# Minibinder variants against the sulfur transferase LarE

The target was the ATP-dependent sacrificial sulfur transferase LarE.

Target sequence: MQEPTIKMENLKDKLRRMGRVVIAFSGGVDSTFLVKVAYEVLGKNVIAVTAASSTYPKTELEEAKRLARLIGVRHIIVNSEETEVENFKQNSPNRCYYCKKELFSRLKEIAKKEKINYVLDGTNYDDLTDFRPGMKALRELNIISPLKDVKLTKEDIRNLSKLMNLDTWDKPACACLASRFPYGIRITKERLDRVEKAENVIRNLGIRQLRVRYHNEIARIEVNKKDMQLLLEHSDSIVKKFKELGFIYVTLDMEGYRTGSLNEVLRNEGRDRKNVEGF

Starting binder sequence: DIYFKVKVEDDYVKVQYYEDGYNYTIYFYFDDDDDDDDDGYYYFYFYVNDDGKDYEYVIRVRR

Computed backbone of the complex, before any changes:
């Protein structure tokens, strides 16, 4: 593997050749790193764009605002309503395609108005391991993934972020609220709001890595095993608040937090192929 | 018609507007660029397409 500093210089050279860029900015590790590097080499020629939608947690929007302010990059927040798309509401394994298409179509329109030829995302080299429906949307819209192109891995990005004093370097992965819904459970704005509020109840205990999975009347809480005792200590308060939100049963997933838990249903049905959502 | 809300704070200018079914919020941050040749102002540009016409807007803020 090349040294991360060499990959960093290749990234900077690639950005310089593009000259002016619009970057999809979620406030996650990868997008923050990309925006920071781009700002250092291109200055005012960088626009970071965040699509604020019902599936994007409000706490993540505030974090994105904080990070953009810290970097000093021009930041555009646009509200989008992918939850109005019937194919998305059905919550099939292809839902990520529809989310990505709406997001990047909007970024392309912003770029067009600004006379900018390049729209970038924060896809890294490790994201190449599986086919994803969202990648199809990126290809159709000619989105450039410069972290991937220079072979920066997730580990490379975290290490470089730490050296650059970006406090996102150890941030847990952030996925849209749609990932809280098992495939086939219909996604609505009301249900997204309920899940977000439920997650905030748990987050207010100081837990950073958490998900509340929506199973209609059942809330399935996922946290790291180290945090389970804290949940049990506050169980009466948690149950009361979750019932006020409309859940009948409040449960703790004993396996703990894991990415891709929604795909466990697909594997248990004997399928060899992966269908991965929420990257 | 495009209606803009503009707010100037110590370290940023915020612009809000609605266009074609979307709400936009733009944050422009003051930078500490070299100001040797500046006339004492910051200039912030943004572009809007309205009824097929491109418009350039400029916000000027005293340093």
């Amino acid at each position: 593997m090349q040294e991360p500093t060499i990959k960093m210089e290749n990234l900077k050279d690639k950005l310089r050749r593009m000259g002016r860029v619009v970057i999809a900015f979620s406030g996650g590790v990868d997008s923050t790193f990309l925006v920071k590097v781009a700002y250092e080499v291109l200055g005012k020629n960088v626009i970071a764009v965040t699509a604020a939608s019902s599936t994007y947690p409000k706490t993540e929007l505030e974090e994105a605002k904080r990070l953009a302010r810290l970097i000093g990059v021009r930041h555009i927040i646009v509200n989008s309503e992918e939850t109005e798309v019937e194919n998305f509401k059905q919550n099939s394994p292809n839902r990520c395609y529809y989310c990505k298409k709406e997001l990047f179509s909007r970024l392309k329109e912003i770029a067009k108005k600004e006379k900018i030829n390049y729209v970038l995302d924060g896809t890294n080299y490790d994201d190449l391991t599986d086919f994803r429906p969202g990648m199809k949307a990126l290809r159709e819209l000619n989105i450039i993934s410069p972290l991937k192109d220079v072979k920066l891995t997730k580990e490379d990005i975290r290490n470089l972020s730490k050296l650059m004093n970006l406090d996102t370097w150890d941030k847990p992965a952030c996925a849209c609220l749609a990932s809280r819904f098992p495939y086939g459970i219909r996604i609505t704005k009301e249900r997204l709001d309920r899940v977000e509020k439920a997650e905030n109840v748990i987050r207010n205990l100081g837990i950073r890595q958490l998900r509340v999975r929506y199973h209609n009347e059942i809330a399935r809480i996922e946290v790291n095993k180290k945090d389970m005792q804290l949940l049990l200590e506050h169980s009466d308060s948690i149950v009361k608040k979750f019932k006020e939100l409309g859940f009948i049963y409040v449960t703790l997933d004993m396996e703990g937090y894991r990415t891709g838990s929604l795909n466990e249903v697909l594997r248990n049905e004997g399928r060899d192929r992966k269908n991965v959502e929420g990257f | 018609d495009i209606y803009f809300k503009v707010k100037v704070e110590d370290d940023y200018v915020k612009v809000q507007y609605y266009e074609d079914g979307y709400n936009y919020t733009i944050y422009f941050y003051f930078d500490d660029d070299d100001d040797d040749d500046d006339d004492g102002y910051y200039y912030f540009y943004f572009y809007v397409n309205d009824d097929g016409k491109d418009y350039e807007y400029v916000i000027r803020v005293r340093r």

All structures and outcomes here are computed predictions, untested by experiment.

## 1. Asn49Tyr

By the model's reckoning, the Asn49Tyr variant bound about as well as the starting design, which remained the baseline. On binder strand 4, the asparagine had rested against the target's Lys113. The tyrosine only grazed that lysine, so the larger side chain brought no extra packing.

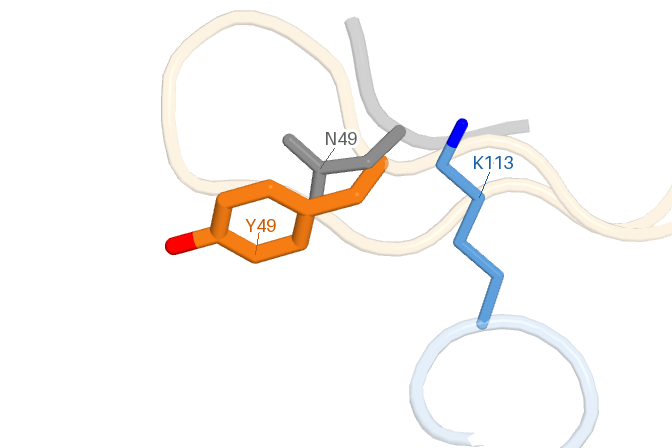
Asn49Tyr beside target Lys113, with the old side chain in gray, the new one in orange and target residues in blue. Throughout, dashed lines are the polar contacts of just the one model drawn; the text follows the consensus of the predictions, so the two can differ.

## 2. Tyr17Arg, Asn23Ser, Tyr47Leu

The predicted interaction of the Tyr17Arg, Asn23Ser and Tyr47Leu variant lost much of the baseline's strength, and the swaps were dropped. No reliable binding position emerged. The binder's Tyr47 had lain against target Lys113 and Glu114, Tyr17 had brushed Lys113, and Asn23 had paired backbones with target Asn79. Losing aromatic cover while placing a positive charge near Lys113 may have hurt, but the swaps could not be separated.

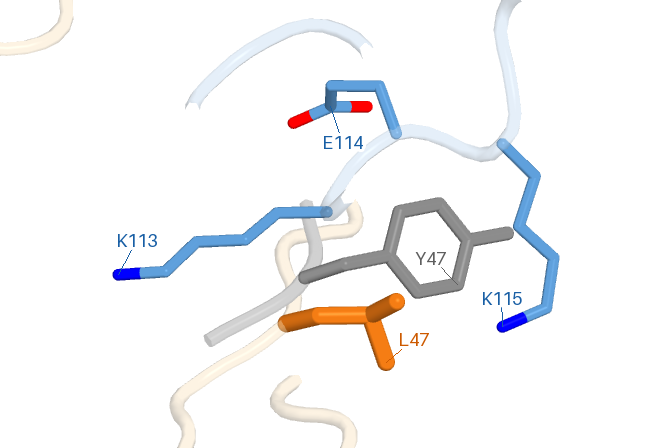
Tyr47Leu with target Lys113, Glu114 and Lys115.

## 3. Tyr17Ala, Asn23His, Tyr27Met

Where Tyr17Ala, Asn23His and Tyr27Met were made, predicted affinity fell steeply, and the baseline stood. The model could not place this variant with confidence. On binder strand 3, Asn23 and Tyr27 had formed backbone hydrogen bonds with target Asn79 and His75, and the Tyr27 ring had covered target Ile77. Such bonds do not require a particular side chain, so altered packing or strand shape was a plausible cause.

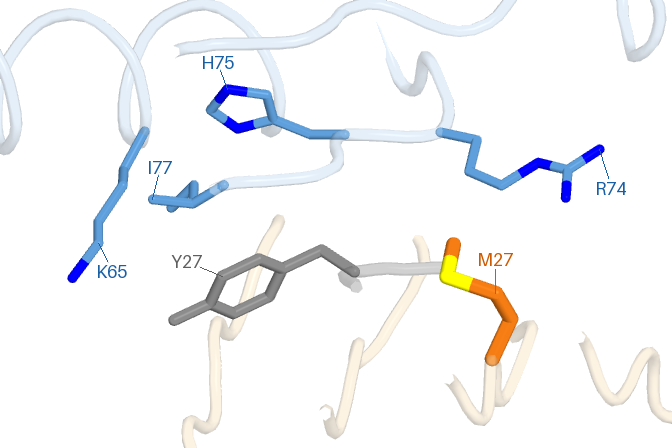
Tyr27Met, laid onto the earlier design's pose, with target Lys65, Arg74, His75 and Ile77.

## 4. Asp20Lys

The Asp20Lys swap was computed to be neutral for binding and was not kept. It reversed a charge in the loop leading into binder strand 3, but neither side chain held a lasting contact with the target.

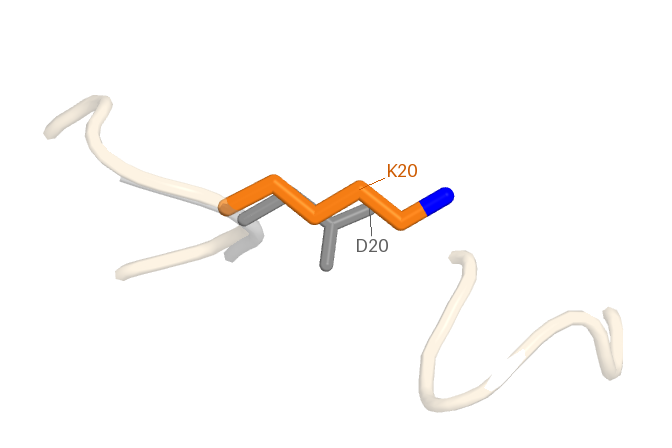
Asp20Lys, with no target residue near enough to draw.

## 5. Tyr27Leu, Phe28Arg, Asp31Glu

The model rated the Tyr27Leu, Phe28Arg and Asp31Glu variant a far weaker binder than the baseline, and it was discarded. Its placement on the target was uncertain. The binder's Tyr27 and Phe28 had lain against target Ile77 and Arg74, while its loop residue Asp31 had only skimmed target Tyr39 and Lys44. Replacing a ring with arginine beside Arg74 could have traded packing for repulsion, though that swap was not tested alone.

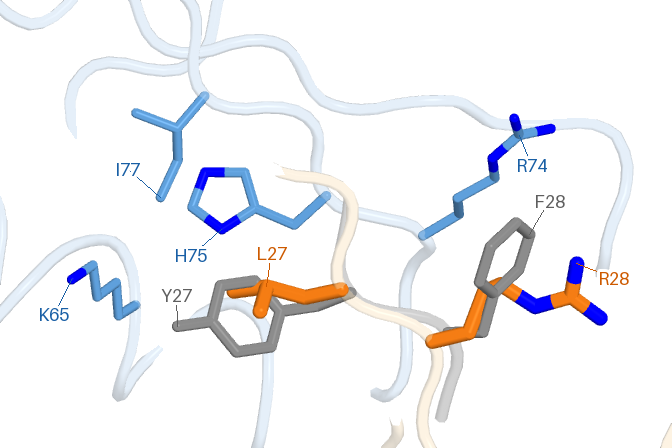
Tyr27Leu and Phe28Arg with target Lys65, Arg74, His75 and Ile77.

## 6. Asp54Leu

The modelled interaction of the Asp54Leu variant gained strength, and it became the baseline. The aspartate on binder strand 5 had made no stable target contact, whereas leucine settled against target Lys113. The binder's Tyr17 also gained a hydrogen bond to Lys113, its Tyr47 gained a backbone hydrogen bond to the same residue, and its Asp31 came to rest on target Lys44. Lysine has a long hydrocarbon stem beneath its charged tip, and covering that stem probably helped seat the neighboring residues.

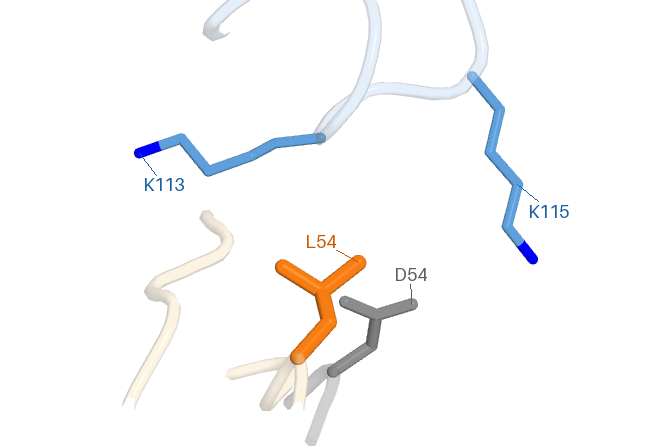
Asp54Leu with target Lys113 and Lys115.

## 7. Tyr24Trp, Ile26Tyr, Phe46Trp

With Tyr24Trp, Ile26Tyr and Phe46Trp, expected affinity dropped sharply, so the Asp54Leu baseline stayed. No dependable complex was found. The binder's Tyr24 had fitted against target Val78 and Ile110, and its Ile26 against target Arg74 and Ile76, while Phe46 had no regular target contact. Every swap added bulk, which may have crowded the closely fitted face of strand 3.

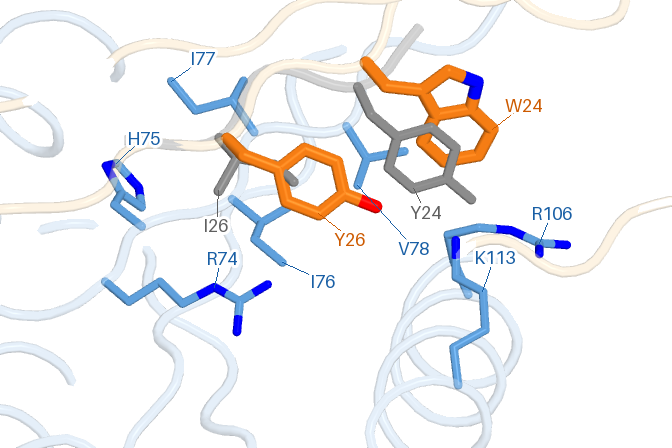
Tyr24Trp and Ile26Tyr, laid onto the earlier design's pose, with target residues including Arg74, Ile76, Val78 and Ile110.

## 8. Asn49Tyr

On the baseline carrying Leu54, Asn49Tyr was predicted to be neutral for binding and was set aside. Here the asparagine had only grazed target Lys113, and the tyrosine lay properly against it. The closer contact was not enough to change the outcome.

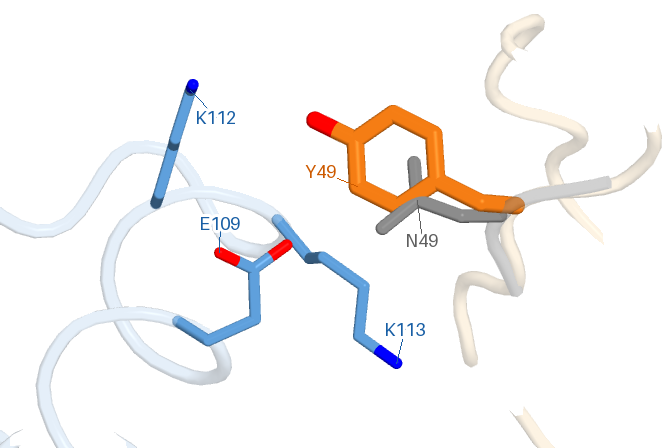
Asn49Tyr with target Glu109, Lys112 and Lys113.

## 9. Tyr24Glu, Asp31Glu, Asn49Glu

By the model's estimate, the Tyr24Glu, Asp31Glu and Asn49Glu variant was much weaker than the baseline, and it was not pursued. It had no trustworthy bound position. The binder's Asp31 had touched target Lys44 and its Asn49 had brushed target Lys113, both plausible partners for glutamate. Position 24, however, faced the hydrophobic target residues Val78 and Ile110. Burying a charge there was the likeliest cost, although it was not isolated.

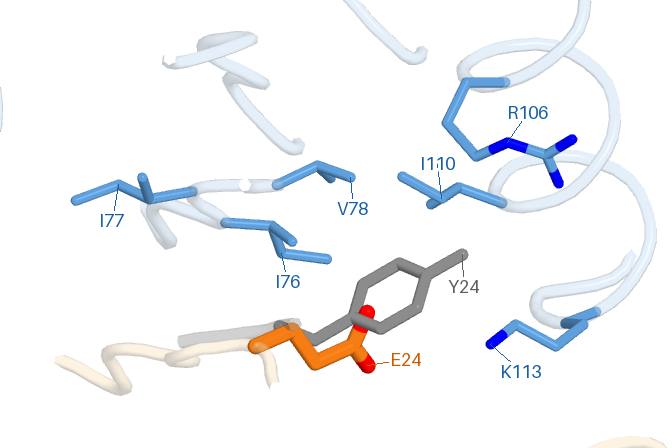
Tyr24Glu, laid onto the earlier design's pose, with target residues including Ile76, Val78 and Ile110.

## 10. Ile26Tyr

The Ile26Tyr variant's predicted interaction lost a great deal of strength, and the baseline was retained. Isoleucine had nestled against target Arg74 and Ile76, but with tyrosine the model found no convincing way to dock the binder. The site probably suited a compact, branched side chain better than a long polar-tipped ring. This swap could by itself have accounted for variant 7, leaving the effect of its tryptophans unknown.

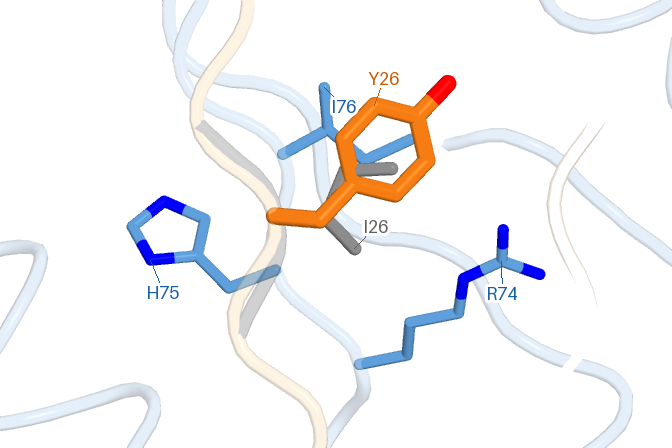
Ile26Tyr with target Arg74, His75 and Ile76.

## 11. Asn23Asp, Phe46Asp, Tyr47Asp

Where Asn23Asp, Phe46Asp and Tyr47Asp were introduced, computed affinity plunged, and none was kept. The bound arrangement became uncertain. The binder's Asn23 had paired with target Asn79, and its Tyr47 had covered target Lys113 and Glu114. Aspartate at 47 removed that ring and brought a like charge near Glu114. Phe46 had no consistent target contact, but adjacent aspartates, which are poor strand formers, may have unsettled binder strand 4.

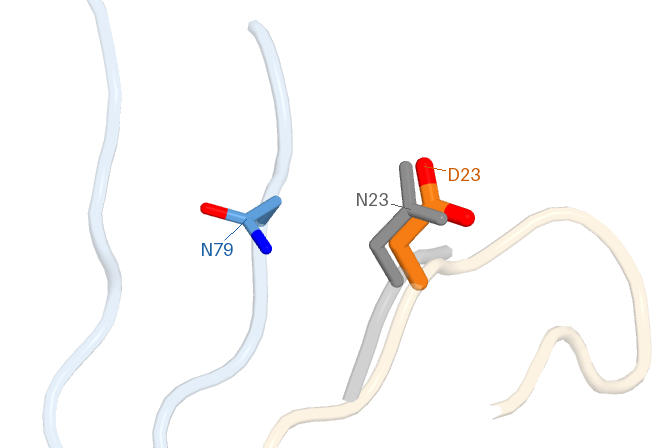
Asn23Asp with target Asn79.

## 12. Lys7Arg, Lys14Glu, Asp37Tyr

Together, Lys7Arg, Lys14Glu and Asp37Tyr were modelled as neutral for binding, and the baseline was unchanged. These positions, on binder strands 1 and 2 and in a loop, did not engage the target before or after. The binder's Asp31 lost its contact with target Lys44 at no evident cost, suggesting that it was a minor one.

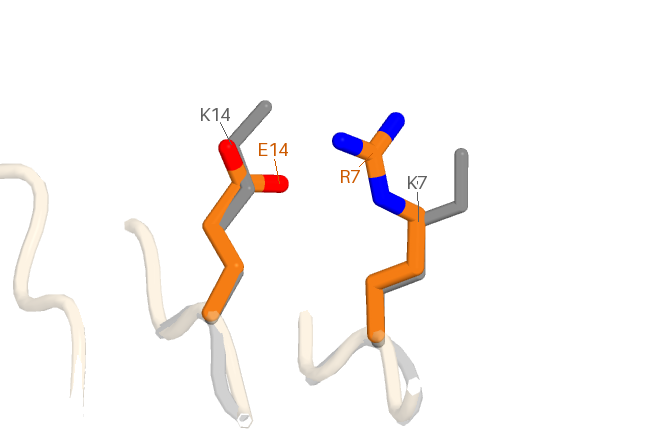
Lys7Arg and Lys14Glu, with no target residue near enough to draw.

## 13. Tyr18Lys, Asp20Lys, Asn49Tyr

The model judged the Tyr18Lys, Asp20Lys and Asn49Tyr variant a stronger binder, and all three swaps joined Leu54 in the new baseline. Binder positions 18 and 20 had previously held no lasting target contact. Now Lys18, on strand 2, formed a salt bridge with target Glu81, and Lys20 formed one with target Glu109. The binder's Tyr49 lay against target Lys113.

Pairing with these glutamates plausibly extended the interface. Asp20Lys and Asn49Tyr had each been neutral alone, though Asp20Lys was tested only on the starting design. The gain could therefore have come from Tyr18Lys or from the combination.

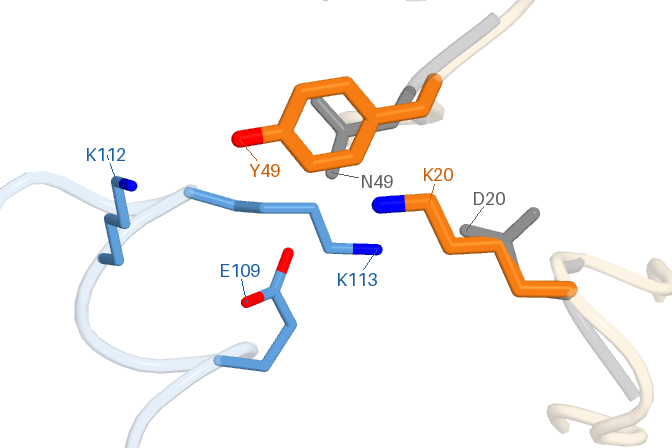
Asn49Tyr and Asp20Lys with target Glu109, Lys112 and Lys113.

## 14. Tyr22Trp, Tyr24Ser, Phe28Leu

The interaction predicted for the Tyr22Trp, Tyr24Ser and Phe28Leu variant was far weaker than the baseline's, and it was rejected. The binder could not be placed reliably. Its Tyr22 had lain against target Val78 and Ser80 and hydrogen-bonded to target Glu102 and Arg106, a role that tryptophan might fill poorly without a hydroxyl. The other swaps removed the rings covering target Val78, Ile110 and Arg74. Any of these changes could have mattered.

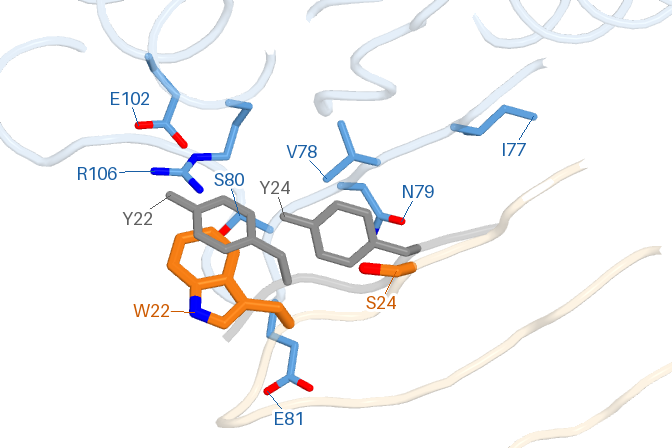
Tyr22Trp and Tyr24Ser, laid onto the earlier design's pose, with target residues including Val78, Ser80, Glu102 and Arg106.

## 15. Tyr12Trp

With Tyr12Trp, predicted affinity declined steeply, and the baseline held. The tyrosine on binder strand 2 had rested on target Arg69. Tryptophan kept no stable target contact, the binder shifted position, and its Tyr29 lost contact with target Val73. The larger ring may not have fitted beside Arg69, although the contacts did not show why the binder moved.

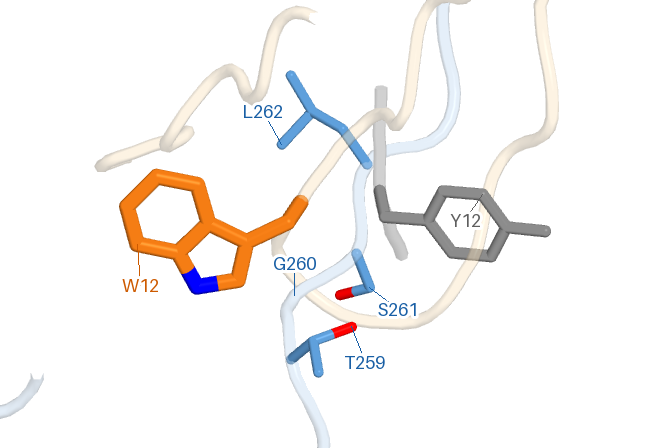
Tyr12Trp, with the old binder laid onto the new pose, near target Thr259, Gly260, Ser261 and Leu262.

## 16. Lys53Glu, Ile59Val, Arg63Lys

The Lys53Glu, Ile59Val and Arg63Lys swaps were computed to be neutral for binding and were not adopted. They lay on binder strand 5 and at the chain's end, where neither the old nor the new side chains maintained contact with the target.

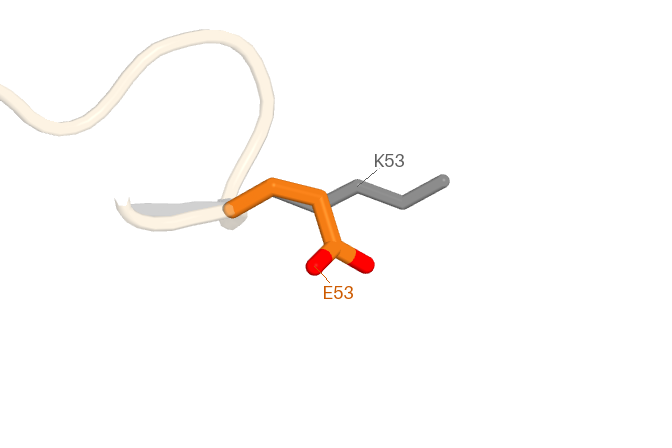
Lys53Glu, with no target residue near enough to draw.

## The resulting design and what LarE favored

Variant 13 was the best overall, carrying Tyr18Lys, Asp20Lys, Asn49Tyr and Asp54Leu. It was predicted to bind better than the starting design, with a confidently modelled interface.

Final binder sequence: DIYFKVKVEDDYVKVQYKEKGYNYTIYFYFDDDDDDDDDGYYYFYFYVYDDGKLYEYVIRVRR

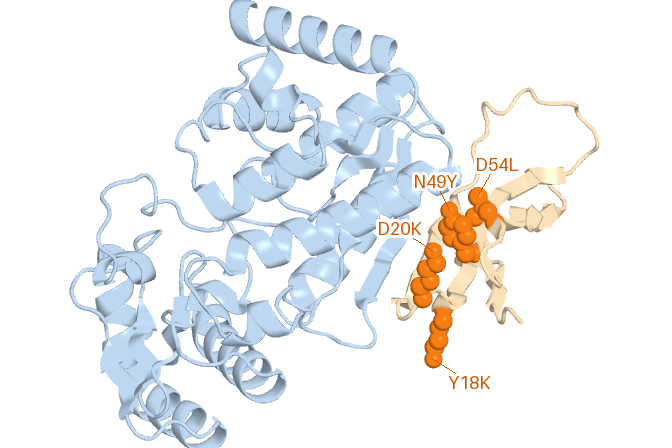
The whole final complex, with the target in pale blue, the binder in pale orange and side chains that differ from the start as orange spheres.

The predictions favored a binder strand paired along the target's His75 to Asn79, through the backbones of binder residues 23, 25 and 27. That strand carried tyrosine at 22 for hydrogen bonds to target Glu102 and Arg106, and a compact isoleucine at 26 against target Ile76. Its rings at 24, 27, 28 and 29 covered target Val78 and Ile110, Ile77, Arg74, and the patch from Ala68 to Val73, respectively. Most of these preferences were inferred from contacts and combined swaps.

Around that strand, the predictions favored enclosing target Lys113 with binder Leu54 and tyrosines at 17, 47 and 49, while Glu19 met its charge. Complementary charges lined the rim: binder Lys18 and Lys20 faced target Glu81 and Glu109, binder Asp11 faced target Arg69, and binder Asp34 and Asp36 faced target Lys44.

The clearest changes to avoid were the bulkier Ile26Tyr and Tyr12Trp, each very damaging to predicted binding on its own. Every combination that replaced binder Tyr24, Tyr27, Phe28 or Tyr47 also fared badly, while swaps confined to positions that stayed clear of the target made little predicted difference.